# Fitting a nanobody to a DUF6265 protein

The site on this DUF6265 domain-containing protein from Alphaproteobacteria poses a mixed chemical problem. Aromatic and aliphatic side chains share its strands and loops with acidic, basic and neutral polar groups, so a binder has to cover oily surface without stranding groups that need water or a hydrogen bond.

Target sequence: MKRLAALLLIAGCTSAPSSAREASLDWLTGCWENADDSYREVWSPSEQGYYFGYAVSLKDGAVSFFEQTRIDPGPPAVFNAYPAGKGLSPFPEISRTDTSISFAEPAHDYPQLIVYRKTEAGLSARISLEDGSSAQDFDFAPCPIPR

Starting nanobody: EVQLVESGGGLVQPGGSLRLSCAASGRTSSIIIMAWYRQAPGKGRELVAGIIGGSYTVYADSVKGRFTISRDNAKNTLYLQMNSLRPEDTAVYYCAALLRFIFEEGLKDPNYLDYWGQGTLVTVSS

Here is the predicted structure of the unmutated complex.
């Protein structure tokens, strides 16, 4: 009873694998635009932990720049950018919360740190050097998915 | 919108110095990147130096150690101090600005910059 009951209790008390669970990035999905409608960033729903995206910059109503993006599942998740279709070094995730994710590549020239954060108004991004210097902040609101 | 006006170009002997200025006006608080490009006769426009986020500087290999980019935020003015000038530095120099995020690698292609000045000619000849 004692040893067999102890084994049954341990087996009966097993729970879902909780130590490997990561917060979802589903808060990142959707369409995001800046206040003057000069920049739009779109992220797909998750495909088995992958998130696919693109960004466009607009000048006088015309696309002046574009990039494709991808977040690979982890751990660590990996941010990939393809400005004008040409891939950069990957940025591995260094931290995450339920509403934020940070990606870093200290060997990259600029930026070295990329932070996305879900906000009350929508989404924010910050880019900087690894130590947070030379920081630039971007605030976005939701937009309709372009047709 | 942003307007950019360059000044300080001219004729100089090899080994001499010039200081270029670029006065920015308009939506200057939204500028993320300011940079200098140059176009030599018969060549494409190429990056000389850039400044990102107010303090991060980028230089073309051909000008490292000779040129210094800086900006004065109070005056909304970008500077290029050019020392030890060579005949190969002869070009029209353009100020450019960008109001959006872009990776540093994108600075290699001048087509990604949104705002341009009219250019200022620098001639280095013996």
């Amino acid at each position: 009873m004692k040893r067999l009951a102890a084994l049954l209790l341990i087996a009966g008390c097993t729970s879902a694998p909780s130590s490997a669970r990561e917060a979802s990035l589903d808060w990142l999905t959707g369409c995001w635009e800046n206040a003057d409608d000069s920049y739009r960033e779109v992220w797909s729903p998750s495909e088995q932990g992958y998130y696919f995206g693109y960004a466009v910059s607009l000048k006088d109503g015309a696309v002046s720049f574009f990039e494709q993006t991808r977040i690979d599942p982890g751990p660590p998740a990996v941010f990939n950018a393809y400005p004008a279709g040409k891939g950069l070094s990957p940025f591995p995730e260094i931290s995450r919360t339920d509403t934020s994710i940070s990606f870093a590549e200290p060997a990259h020239d600029y930026p070295q740190l990329i932070v996305y954060r879900k906000t009350e108004a929508g989404l924010s991004a910050r880019i900087s050097l690894e130590d947070g210097s030379s920081a630039q902040d971007f605030d976005f609101a939701p937009c309709p998915i372009p047709r | 919108e942003v307007q950019l006006v360059e000044s300080g170009g001219g004729l100089v002997q090899p080994g001499g110095s010039l200081r270029l200025s670029c006065a920015a006006s308009g939506r200057t608080s939204s500028i993320i990147i300011m940079a200098w490009y140059r176009q030599a006769p018969g060549k494409g426009r190429e990056l000389v130096a850039g400044i990102i986020g107010g303090s991060y500087t980028v230089y073309a290999d051909s000008v490292k150690g000779r040129f210094t980019i800086s900006r004065d935020n109070a005056k909304n003015t970008l500077y290029l101090q050019m020392n030890s000038l060579r005949p190969e530095d002869t070009a029209v120099y353009y100020c450019a600005a960008l109001l959006r995020f872009i990776f540093e690698e994108g600075l290699k292609d001048p087509n990604y910059l949104d705002y341009w000045g009219q250019g200022t000619l620098v001639t280095v000849s013996s």

All structures and binding outcomes here are computed predictions, not measurements. Residues are numbered sequentially along each chain. Each step changes the working design, the best nanobody up to that point, and is compared with it.

## Step 1: Y56K + F103Q

Q: Is the Y56K + F103Q variant a weaker or stronger partner for the target?

A: Weaker, the prediction suggests. The binder's Y56, in CDR2, lies against target D109, Y110 and L129. Its F103, in CDR3, sits among target A81, L88, F91, H108, P111 and I114. Polar replacements plausibly suit these surroundings less well, but the variant has no reliable pose, and the two effects cannot be separated. Neither change is kept.

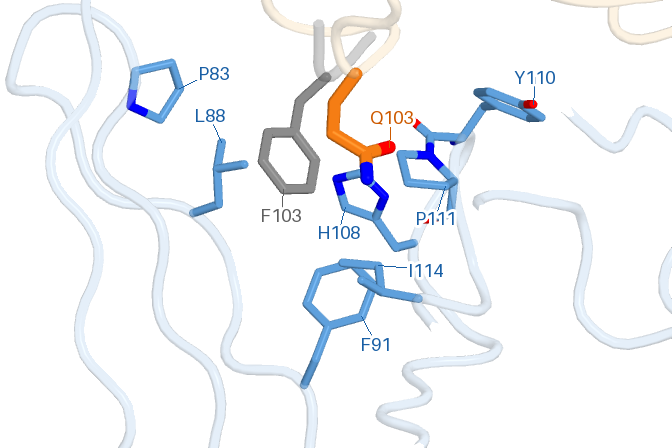
F103Q laid onto the earlier pose, with the old side chain gray, the new one orange and target residues, including L88, F91 and P111, blue. Dashes in these pictures mark polar contacts in a single prediction; a bond that most other predictions lack is treated as absent in the text.

## Step 2: Y56S

Q: Before I order Y56S, does it hurt binding?

A: Yes, predicted binding suffers. Besides its packing, the binder's Y56 hydrogen-bonds to the backbone of target D109. Serine retains a hydroxyl but lacks the ring and the reach, a likely cause of the loss, though the variant's placement is uncertain. Tyrosine stays.

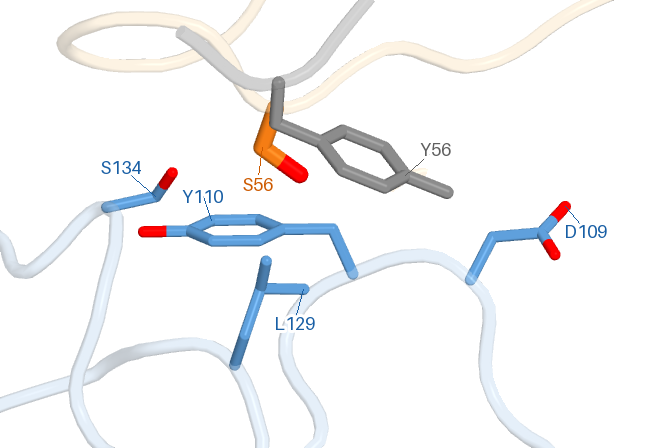
Y56S beside target D109, Y110, L129 and S134.

## Step 3: R27L + E105D

Q: Would R27L + E105D bind better or worse than the working design?

A: Neither; it is predicted to bind about the same. In CDR1, leucine gives up R27's salt bridge to target D36. In CDR3, the shorter aspartate only grazes target L88 and loses E105's packing and hydrogen bond with target H108, which the binder's F103 also leaves. These contacts seem to add little here. The changes are not kept.

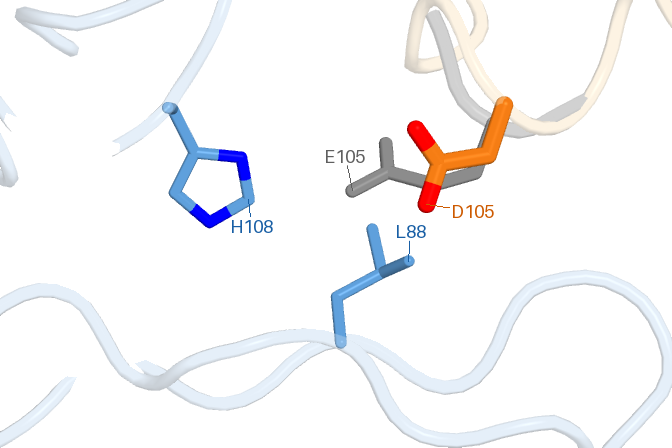
E105D beside target L88 and H108.

## Step 4: R27N + F103M

Q: Is the R27N + F103M variant a stronger binder?

A: No, it is modelled as weaker and set aside. Asparagine cannot form a salt bridge with target D36, and methionine replaces the ring near target F91 and P111 with a flexible chain. Step 3 tolerates losing R27, which points toward F103M, but without a dependable pose or a single-change variant this remains an inference.

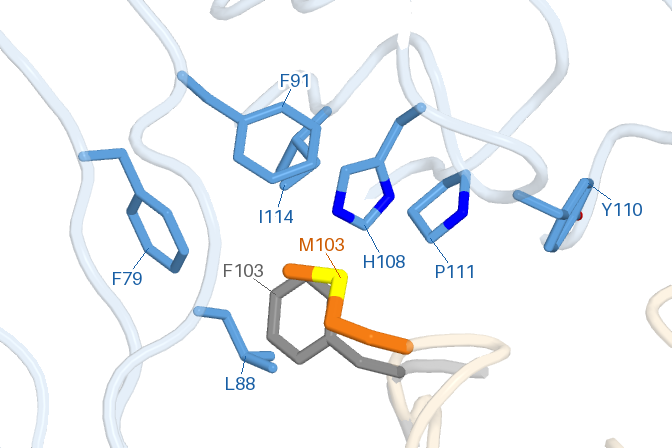
F103M with target residues including F79, L88, F91 and I114.

## Step 5: F103W

Q: Does the F103W variant bind more tightly than the working design?

A: Yes, it is predicted to bind more tightly. Tryptophan keeps phenylalanine's neighbours, reaches target F79 and P83, and hydrogen-bonds to target E67. The larger indole probably fills this mostly nonpolar pocket better, while its NH offers a partner to the acid. F103W is carried forward.

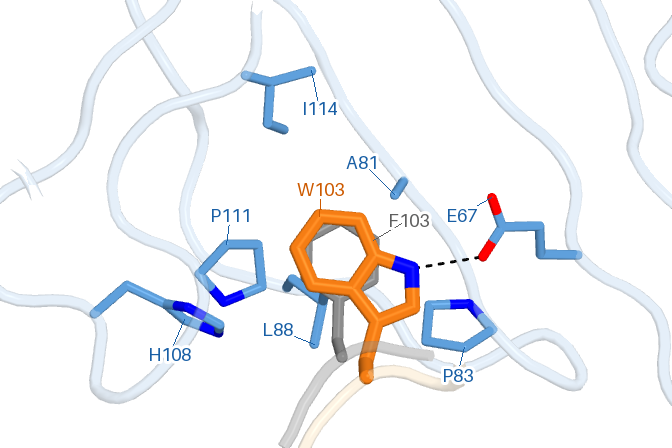
F103W with target residues including E67, A81, P83 and L88.

## Step 6: S55G + Y56H

Q: Does S55G + Y56H compromise binding?

A: It doesn't; it strengthens predicted binding. Glycine loses S55's hydrogen bond to target S134, and histidine keeps target Y110 while releasing D109 and L129. Meanwhile the backbone of the binder's G54 gains hydrogen bonds to target Y110 and the S134 backbone. A more flexible CDR2 with a smaller ring may settle closer, though neither change can be credited alone. Both are kept.

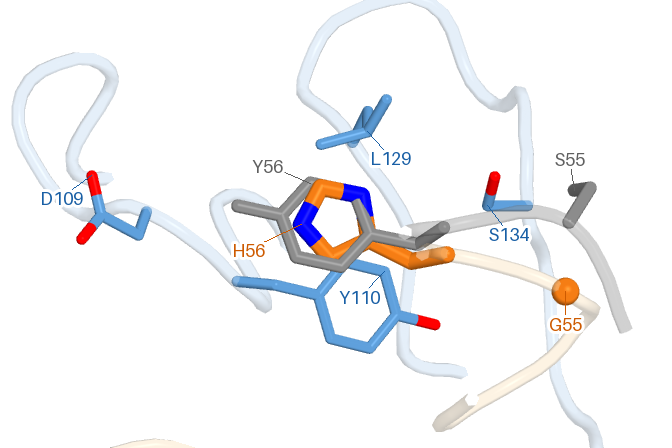
S55G and Y56H beside target D109, Y110, L129 and S134.

## Step 7: Y115R

Q: Does Y115R make a weaker or stronger partner?

A: Weaker, as modelled. The binder's Y115, at the end of CDR3, rests against target K59, whereas arginine finds no lasting contact. A ring can lie along a lysine's carbon chain, while another positive charge may be repelled. New packing between binder I32 and target F138 does not compensate, so tyrosine stays.

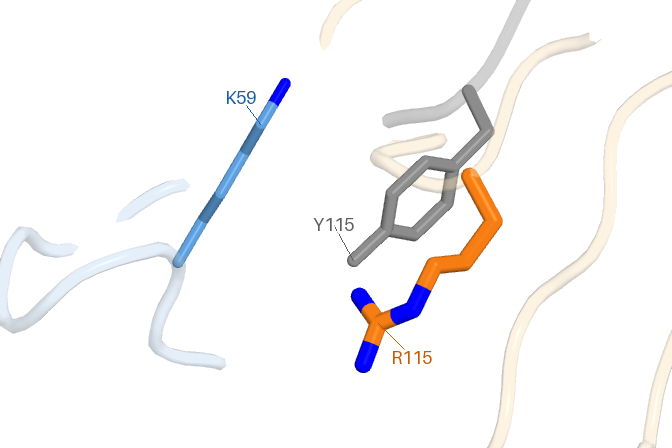
Y115R beside target K59.

## Step 8: I32Q

Q: Before I32Q goes on the order sheet, does it hurt binding?

A: No, it is essentially neutral in the prediction. In the working design, I32 of CDR1 only brushes target Q136, and glutamine makes a hydrogen bond to it. That bond may simply replace those both amides would make with water. The working design keeps isoleucine.

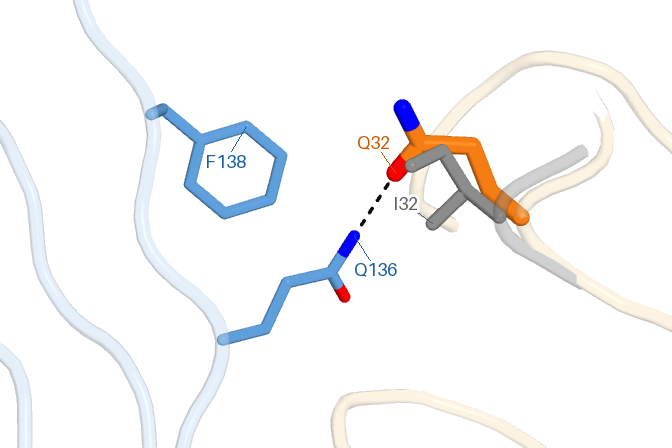
I32Q beside target Q136 and F138.

## Step 9: W103M + Y112W

Q: Would W103M + Y112W bind the target better or worse?

A: Worse than the working design, by prediction. Methionine still touches target L88, F91 and P111 but loses the rest of the pocket and the E67 hydrogen bond. Further along CDR3, W112 retains tyrosine's contacts with target F65 and A84 and adds P83. The underfilled pocket is the likelier cause. Both changes are dropped.

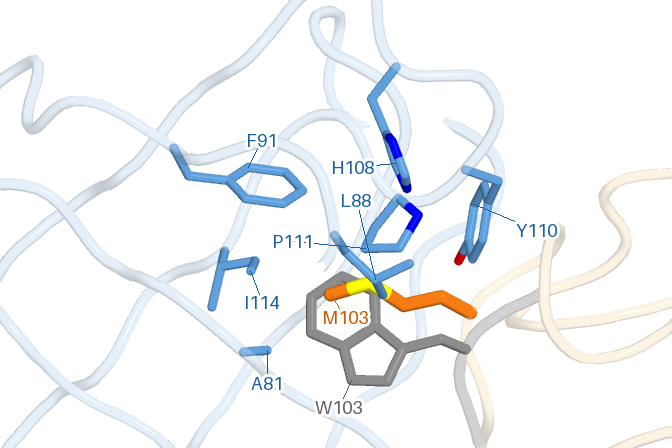
W103M with target residues including A81, L88, F91 and P111.

## Step 10: H56L + F101S

Q: Is H56L + F101S a stronger binder?

A: No, it is predicted to be far weaker. The binder's H56 leans on target Y110, while F101 in CDR3 covers target Y110, P111, I127 and F138. Both rings disappear, and serine is probably too small and polar for that oily patch. No trustworthy pose emerges to show which loss matters more, and neither change is kept.

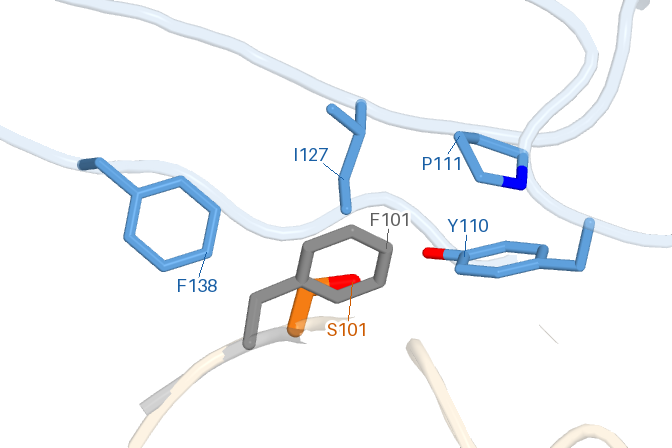
F101S with target Y110, P111, I127 and F138.

## Step 11: G55H + I102Y

Q: Does G55H + I102Y hold the target more tightly?

A: No; computed binding is weaker. Histidine, like glycine, hardly meets target S134, but the binder's G54 loses its backbone hydrogen bonds. In CDR3, Y102 contacts target Y110 where isoleucine contacts F65. Binder I32 and F101 gain some packing, and binder D114 loses some. Either a disturbed CDR2 or the departure from F65 could explain the result. The working design stands.

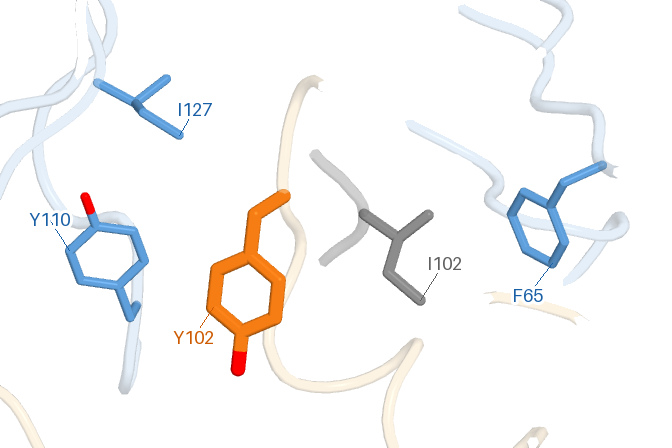
I102Y with target F65, Y110 and I127.

## Step 12: G53E + D114R

Q: Can you tell me if G53E + D114R compromises binding?

A: Yes, predicted binding is severely compromised. G53 in CDR2 skims target Y110, S134 and Q136, where glutamate may not fit. D114 in CDR3 lies against target K59 and bonds to it through its own backbone, so arginine would bring like charges together. Both explanations are tentative, since the variant cannot be placed reliably. It is set aside.

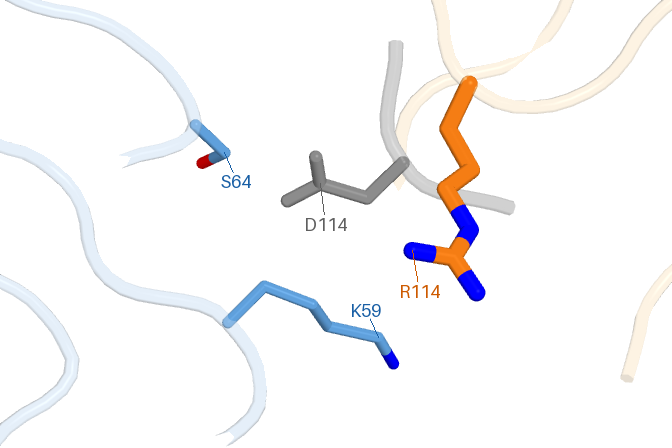
D114R beside target K59 and S64.

## Step 13: R100M + G106L

Q: Is R100M + G106L a weaker or stronger partner?

A: Far stronger, the prediction suggests. In CDR3, R100 touches target F65 and hydrogen-bonds to S57; methionine instead nestles among target N34, Y39, F138 and F140. Leucine reaches target F65 and P83, where glycine has no stable contact.

The binder's framework residue E1 also gains contacts with target K59 and D60. Binder R27 loses its salt bridge, G54 its bond to target Y110, and F101 its contact with target I127. Covering more aromatic surface plausibly outweighs these losses, though the credit belongs to the pair. Both changes are carried forward.

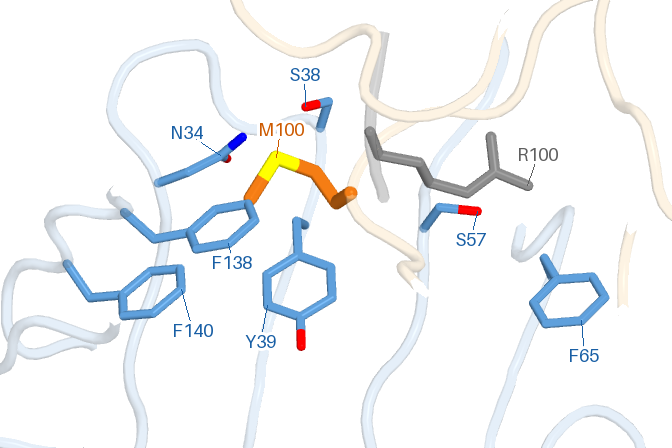
R100M with target residues including Y39, S57, F65, F138 and F140.

## Step 14: M100R + L106F

Q: Before I order M100R + L106F, does it hurt binding?

A: Yes, binding is expected to suffer. Arginine leaves methionine's aromatic neighbours and returns to target F65, while phenylalanine keeps target P83 but trades F65 for K86. The binder's R27 regains its salt bridge and F101 gains packing, but E1 loses its new contacts. Nonpolar coverage again seems to matter more than the salt bridge. Neither change is kept.

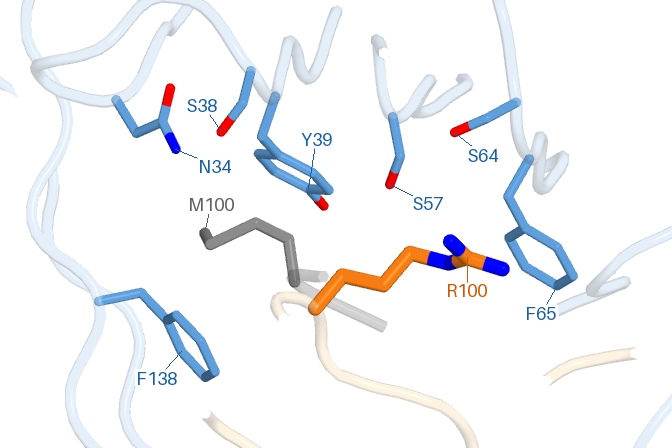
M100R with target residues including N34, Y39, F65 and F138.

## Step 15: H56R + W103Y

Q: Would H56R + W103Y bind better or worse than the working design?

A: Far worse, as computed. Arginine still lies against target Y110. Tyrosine keeps the hydrogen bond to target E67 but loses F79, H108 and I114. Elsewhere, the CDR2 backbone gains hydrogen bonds while CDR1 loses contacts with target N34 and S38. Poorer pocket filling may contribute, but the contacts do not fully explain so large a drop. Both changes are dropped.

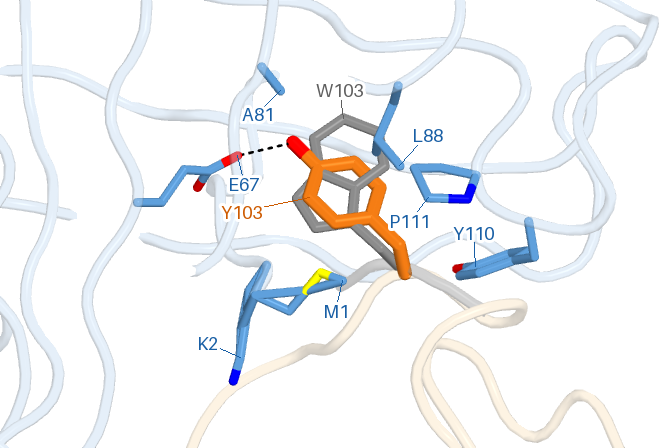
W103Y with target residues including E67, A81, L88 and P111.

## The resulting design

The best design overall comes from step 13. It carries S55G + Y56H + R100M + F103W + G106L and is predicted to bind far better than the start, with a confidently modelled interface.

Final nanobody: EVQLVESGGGLVQPGGSLRLSCAASGRTSSIIIMAWYRQAPGKGRELVAGIIGGGHTVYADSVKGRFTISRDNAKNTLYLQMNSLRPEDTAVYYCAALLMFIWEELLKDPNYLDYWGQGTLVTVSS

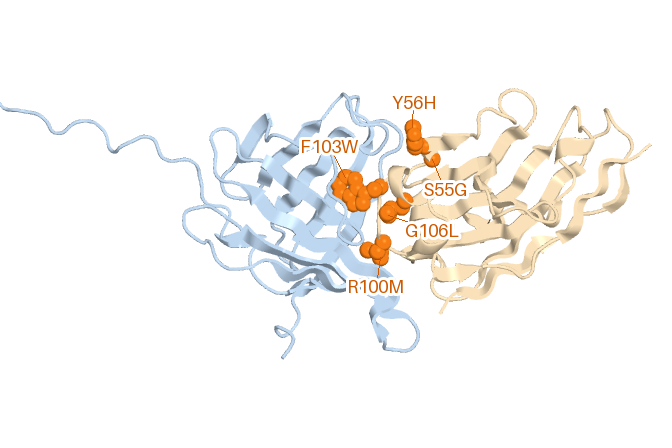
The whole final complex, with the target pale blue, the binder pale orange and side chains that differ from the start as orange spheres.

## What this target wants

The predictions favor a CDR3 rich in nonpolar side chains. The clearest preference is tryptophan at binder position 103, filling the pocket around target F79, F91 and I114 while bonding to E67. Methionine at 100 and leucine at 106 are favored as a pair. In the final model, binder F101 lies across target Y39, A55 to S57 and F65 to E67, while binder I102 covers target P111, I127 and F138.

Around this core, the predictions favor glycines at binder positions 53 to 55, a ring such as histidine at 56 against target Y110, and aspartate at 114 and tyrosine at 115 near target K59. Binder positions 27, 32 and 105 appear tolerant of some substitution.

They disfavor positive charge near target K59 and serine in place of the ring at 56. On the less direct evidence of paired changes, they also argue against shrinking binder residues 101 or 103 and against adding bulk to the CDR2 glycines.